Scientist: An aspartate sits on one of the target's helices, its negative charge flanked by a methionine and a tyrosine. The protein is a HicB-like antitoxin, and our binder is a nanobody, numbered sequentially along its chain.

The target is: MLIYPAIFHRTIEGGYIVVFPDFDDGATEGQTLEQAMEMAEDYIGTYLYDDFIKGKDLPKASDINKISIEIPEDEKEFYIEGESFKTLVSLDMMKYVNECKSATVRKNVTIPSWLNEMGKNHNLNFSNLLQEAIKKELDIE

The starting binder is: QVQLQESGGGLVQAGGSLRLSCAASGSISSLDSMTWYRQAPGKQREWVATMRARDRKSYASSVEGRFTLSRDNAKNTVYLQMNSLKPEDTAVYYCNLLRGLSHYWGQGTQVTVSS

Modelled complex:
């Protein structure tokens, strides 16, 4: 579970722009609050996808109690003063990665014949088992 | 800095099609949001469609099913394919790129749909 603070800014067009203090120029938007939250969750996943897959360190989440709501002076005309708020946005990164259906790759593997027969006799899904074993070995949850 | 240039507007009869382009003069990140707005004379600017990260797309109800967004990252360009055009689609179309809280605007391209 990844959790990052975000700031939701109400726009004069009637939607929201969502910014993430912990991401470089990180922002997304939605035309309703529900869409903005959905897109904010997707943005965390998209921003962090490559680093997560490669096992790199992810940005440290800021303390939401220490984040200031600020709009650059030259952008204030696009937002509604007093209608900004802070919140936490969470994402199950493993679920996100699984749902991001990357192209499947065919792999040829060799296993002992007795394991193959036992697996077949129990209707095991070898592809799913291989995927789960790789995730476990790499500590991907 | 990002500079945006719209193109592809023009005069078309109702039921016709146009494809608008918004080209950026800098790098567009796949993380940036790119929005089309339109403004008819004497009316407020209205949201039309947004392309987001991972090609997440949203459309105003008035254009859904008729307008389609696409992107060519190699050319730093977002396209708006406008089909089944109606006279009420007549407006200046603007592209906007969102980076953080900053908005970058193009100069606009005129679309005129005659009945």
């Amino acid at each position: 579970m990844l959790i990052y603070p975000a700031i939701f800014h109400r726009t004069i067009e009637g939607g929201y722009i969502v910014v993430f203090p912990d991401f470089d120029d990180g922002a997304t938007e939605g035309q309703t609050l529900e869409q903005a939250m959905e897109m904010a969750e997707d943005y965390i996943g998209t921003y962090l996808y490559d680093d997560f897959i490669k096992g790199k360190d992810l940005p440290k989440a800021s303390d939401i109690n220490k984040i200031s709501i600020e709009i650059p002076e030259d952008e204030k005309e696009f937002y509604i003063e007093g209608e900004s708020f802070k919140t936490l946005v969470s994402l199950d990164m493993m679920k996100y990665v699984n749902e991001c259906k990357s192209a499947t790759v065919r792999k040829n593997v060799t296993i002992p014949s007795w394991l193959n027969e036992m697996g077949k006799n129990h209707n095991l899904n070898f592809s799913n088992l291989l995927q789960e074993a790789i995730k476990k070995e790499l500590d991907i949850e | 800095q990002v500079q945006l240039q719209e193109s592809g507007g023009g005069l078309v009869q109702a039921g016709g099609s146009l494809r608008l382009s918004c080209a950026a003069s800098g790098s567009i990140s796949s993380l940036d949001s790119m929005t089309w707005y339109r403004q008819a004379p004497g009316k407020q600017r209205e949201w039309v469609a947004t392309m987001r990260a991972r090609d997440r797309k949203s459309y105003a109800s008035s254009v859904e099913g008729r307008f389609t967004l696409s992107r060519d990252n190699a050319k730093n360009t977002v396209y708006l394919q406008m089909n089944s055009l109606k006279p009420e689609d007549t407006a200046v179309y603007y592209c906007n790129l969102l980076r953080g809280l900053s908005h970058y605007w193009g100069q606009g391209t005129q679309v005129t749909v005659s009945s």

Colleague: That aspartate is target D42. Every structure and binding outcome we discuss is computed rather than measured.

Scientist: The first trial changes binder A to H at position 53, in CDR2, where alanine rests against target T46. What happens to affinity?

Colleague: Predicted affinity rises, making this the reference, our best design so far. H53 hydrogen-bonds to target T28, D42 and the M39 backbone, and packs against M39, D42, Y43 and T46. Its polar ring probably fills space that alanine leaves empty.

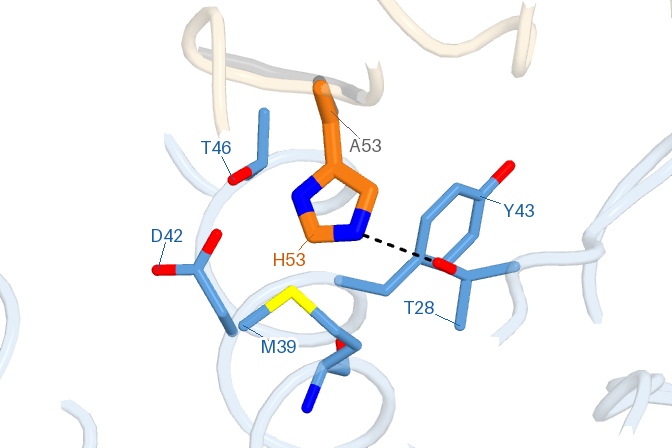
A to H at position 53 beside target T28, M39, D42, Y43 and T46, with the old side chain gray, the new orange and target residues blue. Throughout, dashed lines are the polar contacts of just the one model drawn; a bond that most other predictions lack is treated as absent in the text.

Scientist: Do H to A at position 53 and R to N at position 54 cost us anything? Binder R54 salt-bridges to target D42, hydrogen-bonds to Y96 and touches C100.

Colleague: Yes, predicted binding drops. Both replacements only graze the target. Giving up histidine's network probably hurts, but the asparagine's share is unclear.

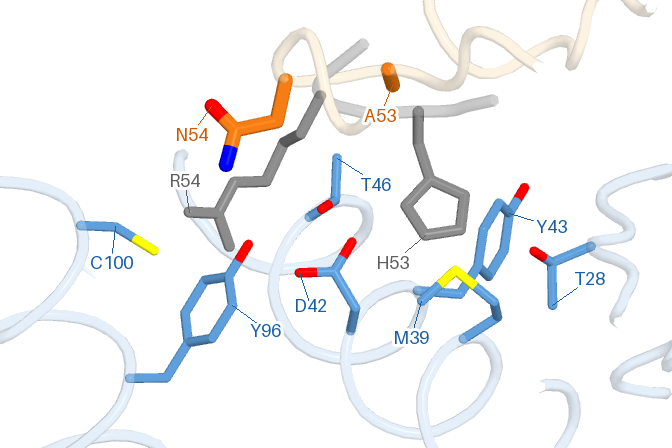
H to A at position 53 and R to N at position 54, near target D42, T46 and Y96.

Scientist: In CDR3, binder S102 just brushes target E75. Does S to V at position 102 bind more tightly than the reference?

Colleague: No, about as tightly in the prediction, so serine stays. Valine packs against E75, but a nonpolar contact with glutamate apparently offers little.

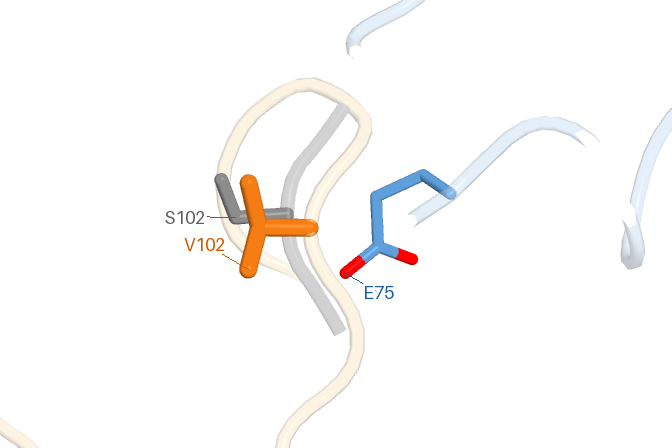
S to V at position 102, beside target E75.

Scientist: Would L to M at position 31, with S to P at position 102, be preferred? Binder L31, in CDR1, lies against target Y43, T46 and Y47.

Colleague: Yes, it is predicted to bind better and becomes the reference. M31 keeps those partners, P102 packs against E75, and binder T50 gains a hydrogen bond to target E29. Flexible methionine may fit the tyrosines better, or proline may steady the loop; neither is isolated.

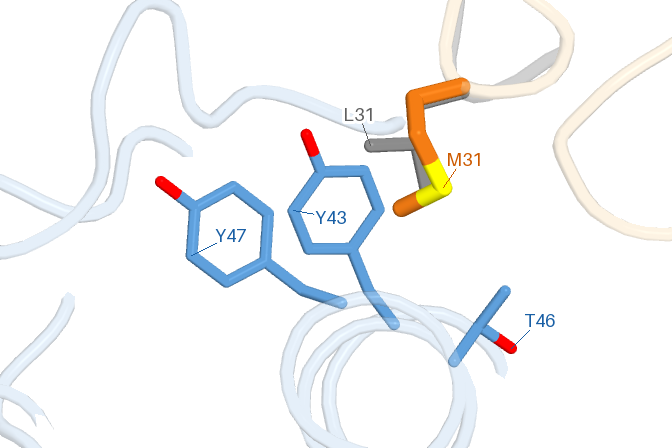
L to M at position 31, beside target Y43, T46 and Y47.

Scientist: Binder L98 contacts target I17, A27, T28 and E29, while G100 makes a backbone-to-backbone hydrogen bond with target D25. Do L to M at position 98 and G to Y at position 100 leave binding unchanged?

Colleague: No, predicted binding falls sharply, and the binder has no reliable placement. Either change could disturb CDR3's fit against the target.

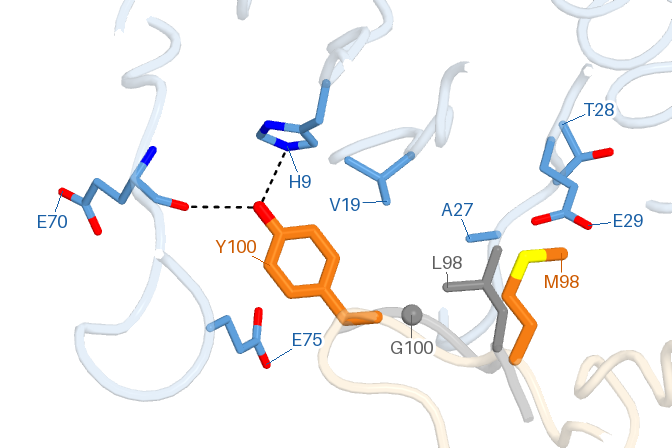
L to M at position 98 and G to Y at position 100, with target V19, A27, T28 and E29.

Scientist: Is binding lost with S to Y at position 33? This CDR1 serine lightly touches target T28 and E29.

Colleague: Yes, predicted binding declines steeply, with no dependable pose. There may simply be no room for a tyrosine ring.

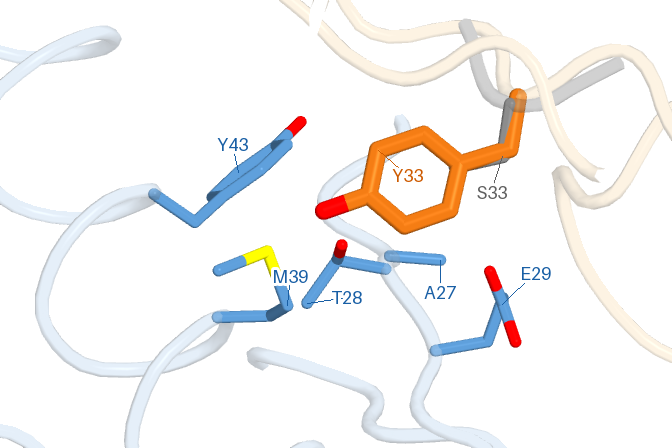
S to Y at position 33, laid onto the earlier design's pose, near target T28, E29 and Y43.

Scientist: Binder R56 lies against target M39 and salt-bridges to D42. What happens to affinity with R to E at position 56?

Colleague: Predicted affinity holds steady, and we keep arginine. E56 retains the M39 contact without the salt bridge, suggesting that this charge pair contributes little.

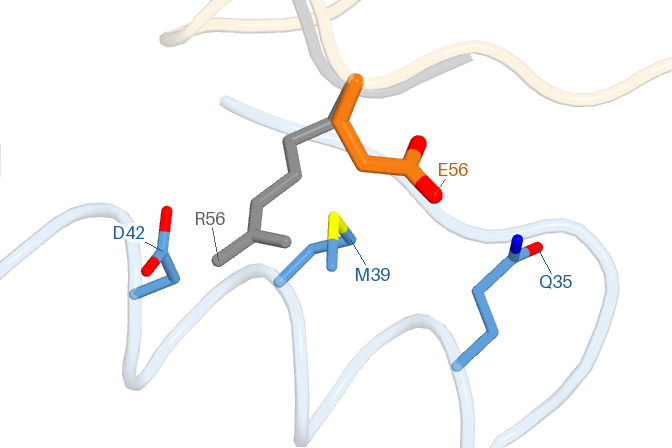
R to E at position 56, near target Q35, M39 and D42.

Scientist: Does H to N at position 103 cost anything? Binder H103 packs against target I17, E75 and F78 and hydrogen-bonds to E75.

Colleague: There is no predicted cost or gain, so histidine stays. N103 only skims E75 and Y79, and binder G100 loses its bond to D25. The contacts don't explain this tolerance.

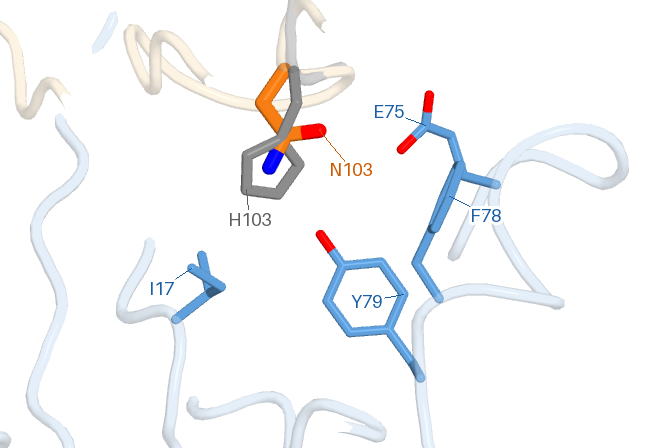
H to N at position 103, near target I17, E75, F78 and Y79.

Scientist: Does H to G at position 53 bind more tightly? The histidine now hydrogen-bonds to target D42 and the Y43 backbone while packing along that helix.

Colleague: No, far less tightly in the prediction. Glycine makes no lasting contact, and binder R52 loses its hold on target E29. An empty site and a more flexible backbone may unsettle CDR2.

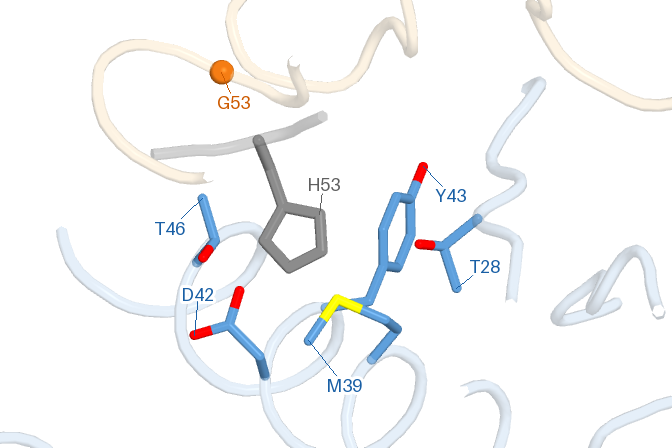
H to G at position 53, with target T28, M39, D42, Y43 and T46.

Scientist: Binder L101 nestles against target V19, P72 and Y79. Would L to N at position 101 be preferred?

Colleague: Yes, it is predicted to bind better and becomes the reference. N101 hardly reaches E75, but neighboring P102 now packs against target I17, F78 and Y79. The gain may be indirect, with the loop resettling so that proline meets those hydrophobic side chains.

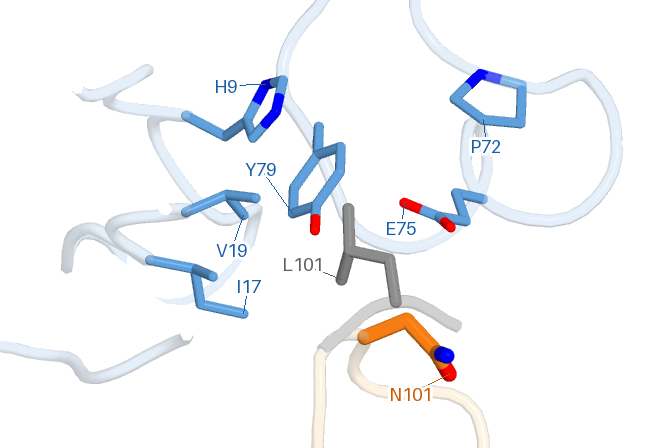
L to N at position 101, near target V19, P72, E75 and Y79.

Scientist: Does L to M at position 98, alone, leave binding unchanged? Leucine still contacts target I17, A27, T28 and E29.

Colleague: No, predicted binding goes down sharply. Methionine touches the same residues, and binder H103 loses contact with target D74, which hardly explains so large a fall. Leucine's branched shape may matter.

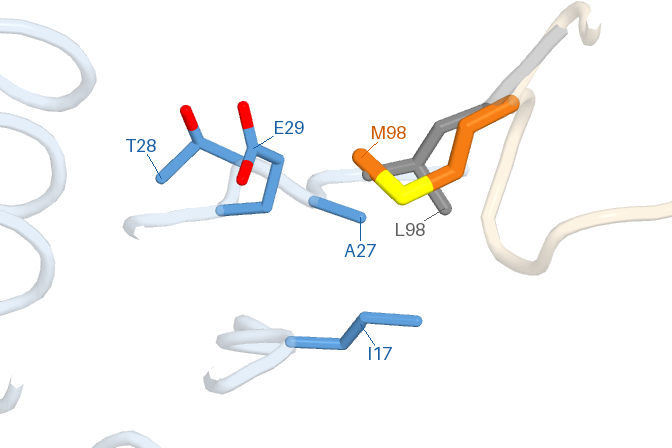
L to M at position 98, beside target I17, A27, T28 and E29.

Scientist: Is binding lost with M to W at position 31 and H to K at position 103? Binder M31 meets target Y43, T46 and Y47; H103 meets D74, E75 and F78.

Colleague: Yes, predicted binding declines greatly, leaving no trustworthy pose. Tryptophan might crowd the tyrosines, but lysine could also be responsible.

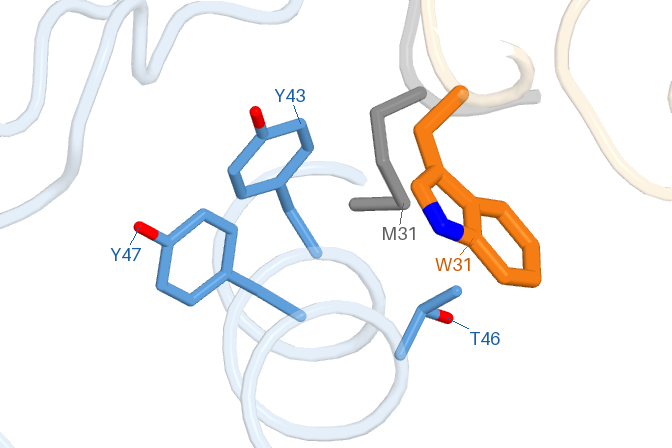
M to W at position 31, laid onto the earlier design's pose, beside target Y43, T46 and Y47.

Scientist: What happens to affinity with R to K at position 56, where arginine still engages target M39 and D42?

Colleague: Predicted affinity holds steady, and the reference stands. Lysine preserves the packing and salt bridge. Since glutamate is tolerated too, a long side chain against M39 may suffice.

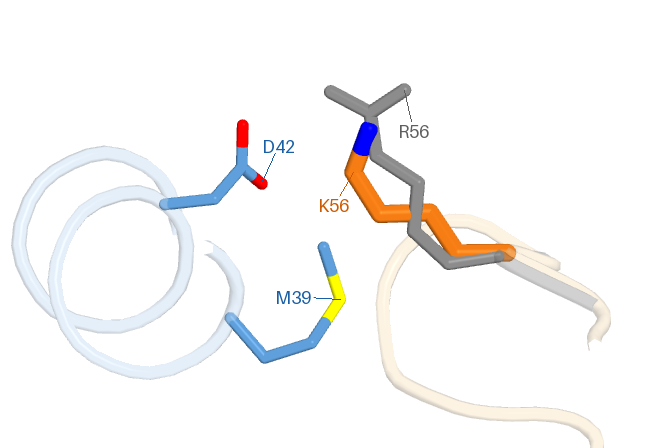
R to K at position 56, beside target M39 and D42.

Scientist: Do H to V at position 53 and G to T at position 100 cost anything? Binder H53 bonds to target T28, D42 and Y43, and G100 to D25.

Colleague: Yes, the predicted loss is large, and the pose is uncertain. Valine's side chain cannot hydrogen-bond, and threonine restricts the backbone more than glycine does. Either could matter.

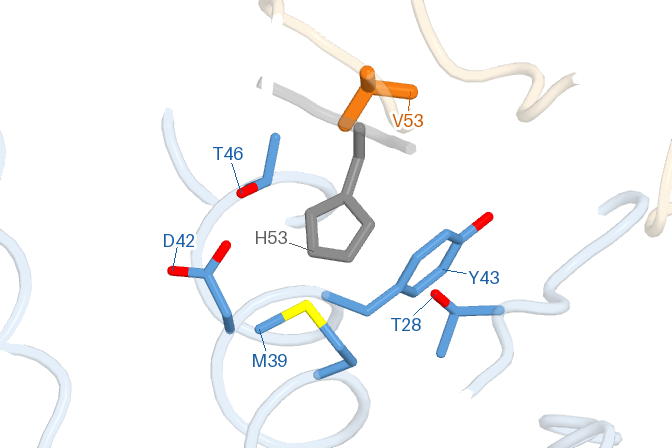
H to V at position 53, laid onto the earlier design's pose, near target T28, D42 and Y43.

Scientist: Does H to R at position 53 bind more tightly, replacing the ring between target T28 and the D42 helix?

Colleague: No, far less tightly in the prediction, with no convincing placement. Arginine could complement D42's charge, but is probably too long for the space histidine fills.

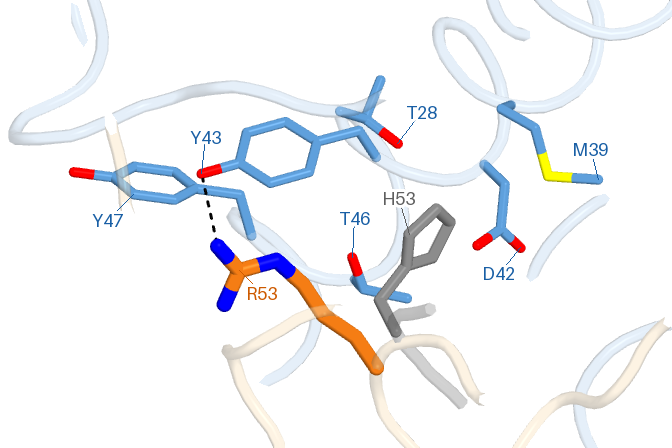
H to R at position 53, with target T28, D42, Y43 and Y47.

Scientist: Would R to D at position 54 be preferred? Binder R54 salt-bridges to target D42, rests on T46 and hydrogen-bonds to Y96.

Colleague: No, the reference is predicted to bind far better, and the variant finds no settled pose. Aspartate probably falls short of Y96 and may repel D42.

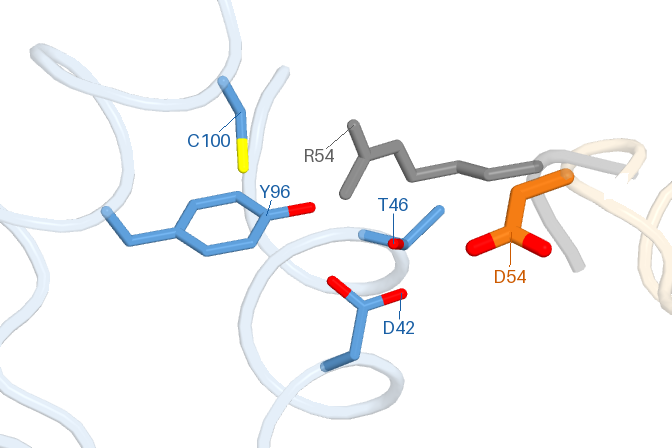
R to D at position 54, laid onto the earlier design's pose, near target D42, T46, Y96 and C100.

Scientist: Do T to K at position 50 and R to K at position 56 leave binding unchanged? Binder T50 touches target E29, and R56 engages M39 and D42.

Colleague: No, predicted binding goes down sharply. K50 salt-bridges to E29 and reaches Q31, but the binder shifts, breaking its R45 salt bridge to target E13 and its R52 hydrogen bond to Q35. K56 alone is neutral, which points to K50, perhaps through crowding.

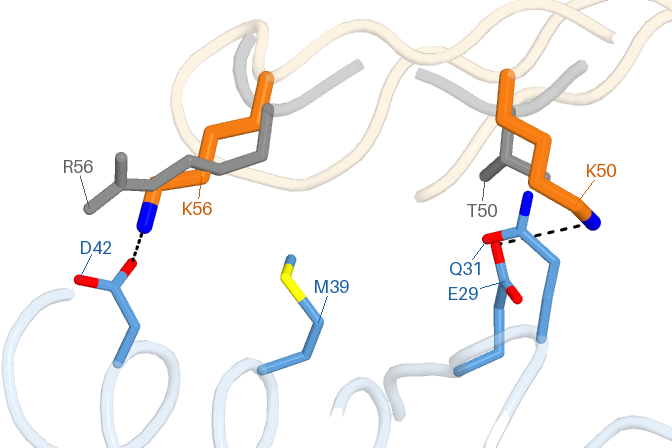
T to K at position 50 and R to K at position 56, near target E29, Q31, M39 and D42.

Scientist: Is binding lost with L to I at position 98 and G to Q at position 100? Binder L98 covers target I17 and A27 through E29, and G100 bonds to D25.

Colleague: Yes, predicted binding declines steeply. I98 keeps only I17 and E29, while Q100 touches V19 and D25 and hydrogen-bonds to the F20 backbone. Binder P102 leaves its hydrophobic partners, suggesting that either change, or both, reshapes the loop.

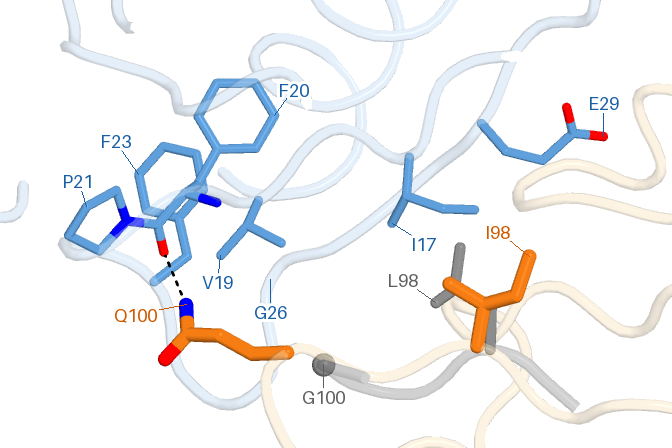
L to I at position 98 and G to Q at position 100, near target I17, V19, F20 and E29.

Scientist: Which design is best overall, and what does this target want?

Colleague: The best carries L to M at position 31, A to H at position 53, L to N at position 101 and S to P at position 102. It is predicted to bind far better than the start, with a confidently modelled interface.

Its sequence is: QVQLQESGGGLVQAGGSLRLSCAASGSISSMDSMTWYRQAPGKQREWVATMRHRDRKSYASSVEGRFTLSRDNAKNTVYLQMNSLKPEDTAVYYCNLLRGNPHYWGQGTQVTVSS

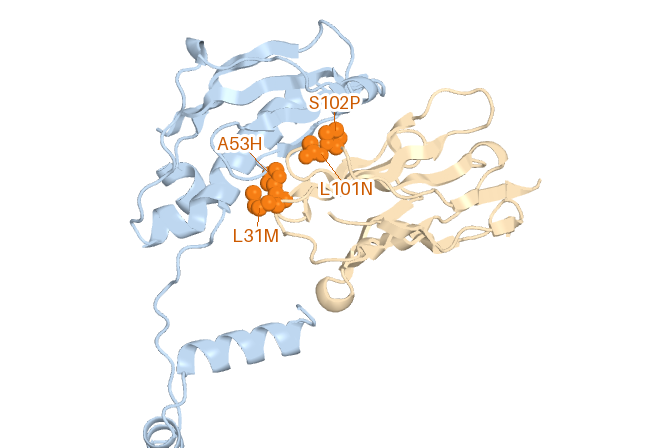
The whole final complex, with the target pale blue, the binder pale orange and side chains that differ from the start as orange spheres.

Colleague: The predictions favor a compact, hydrogen-bonding histidine at binder position 53, between target T28 and the D42 helix. Around it, binder R54 reaches D42 and Y96, R52 pairs with E29, and M31 lies against Y43 and Y47. In CDR3, they favor leucine at 98 against the target's strands and asparagine at 101 beside a proline that meets I17, F78 and Y79. Glycine at 100 is the cautious choice, though it is never changed alone. Position 56 accepts either charge, and 103 tolerates asparagine.

They argue against glycine or arginine at 53, aspartate at 54, methionine at 98, tyrosine at 33 and probably lysine at 50. Close fit appears to matter more here than an extra salt bridge.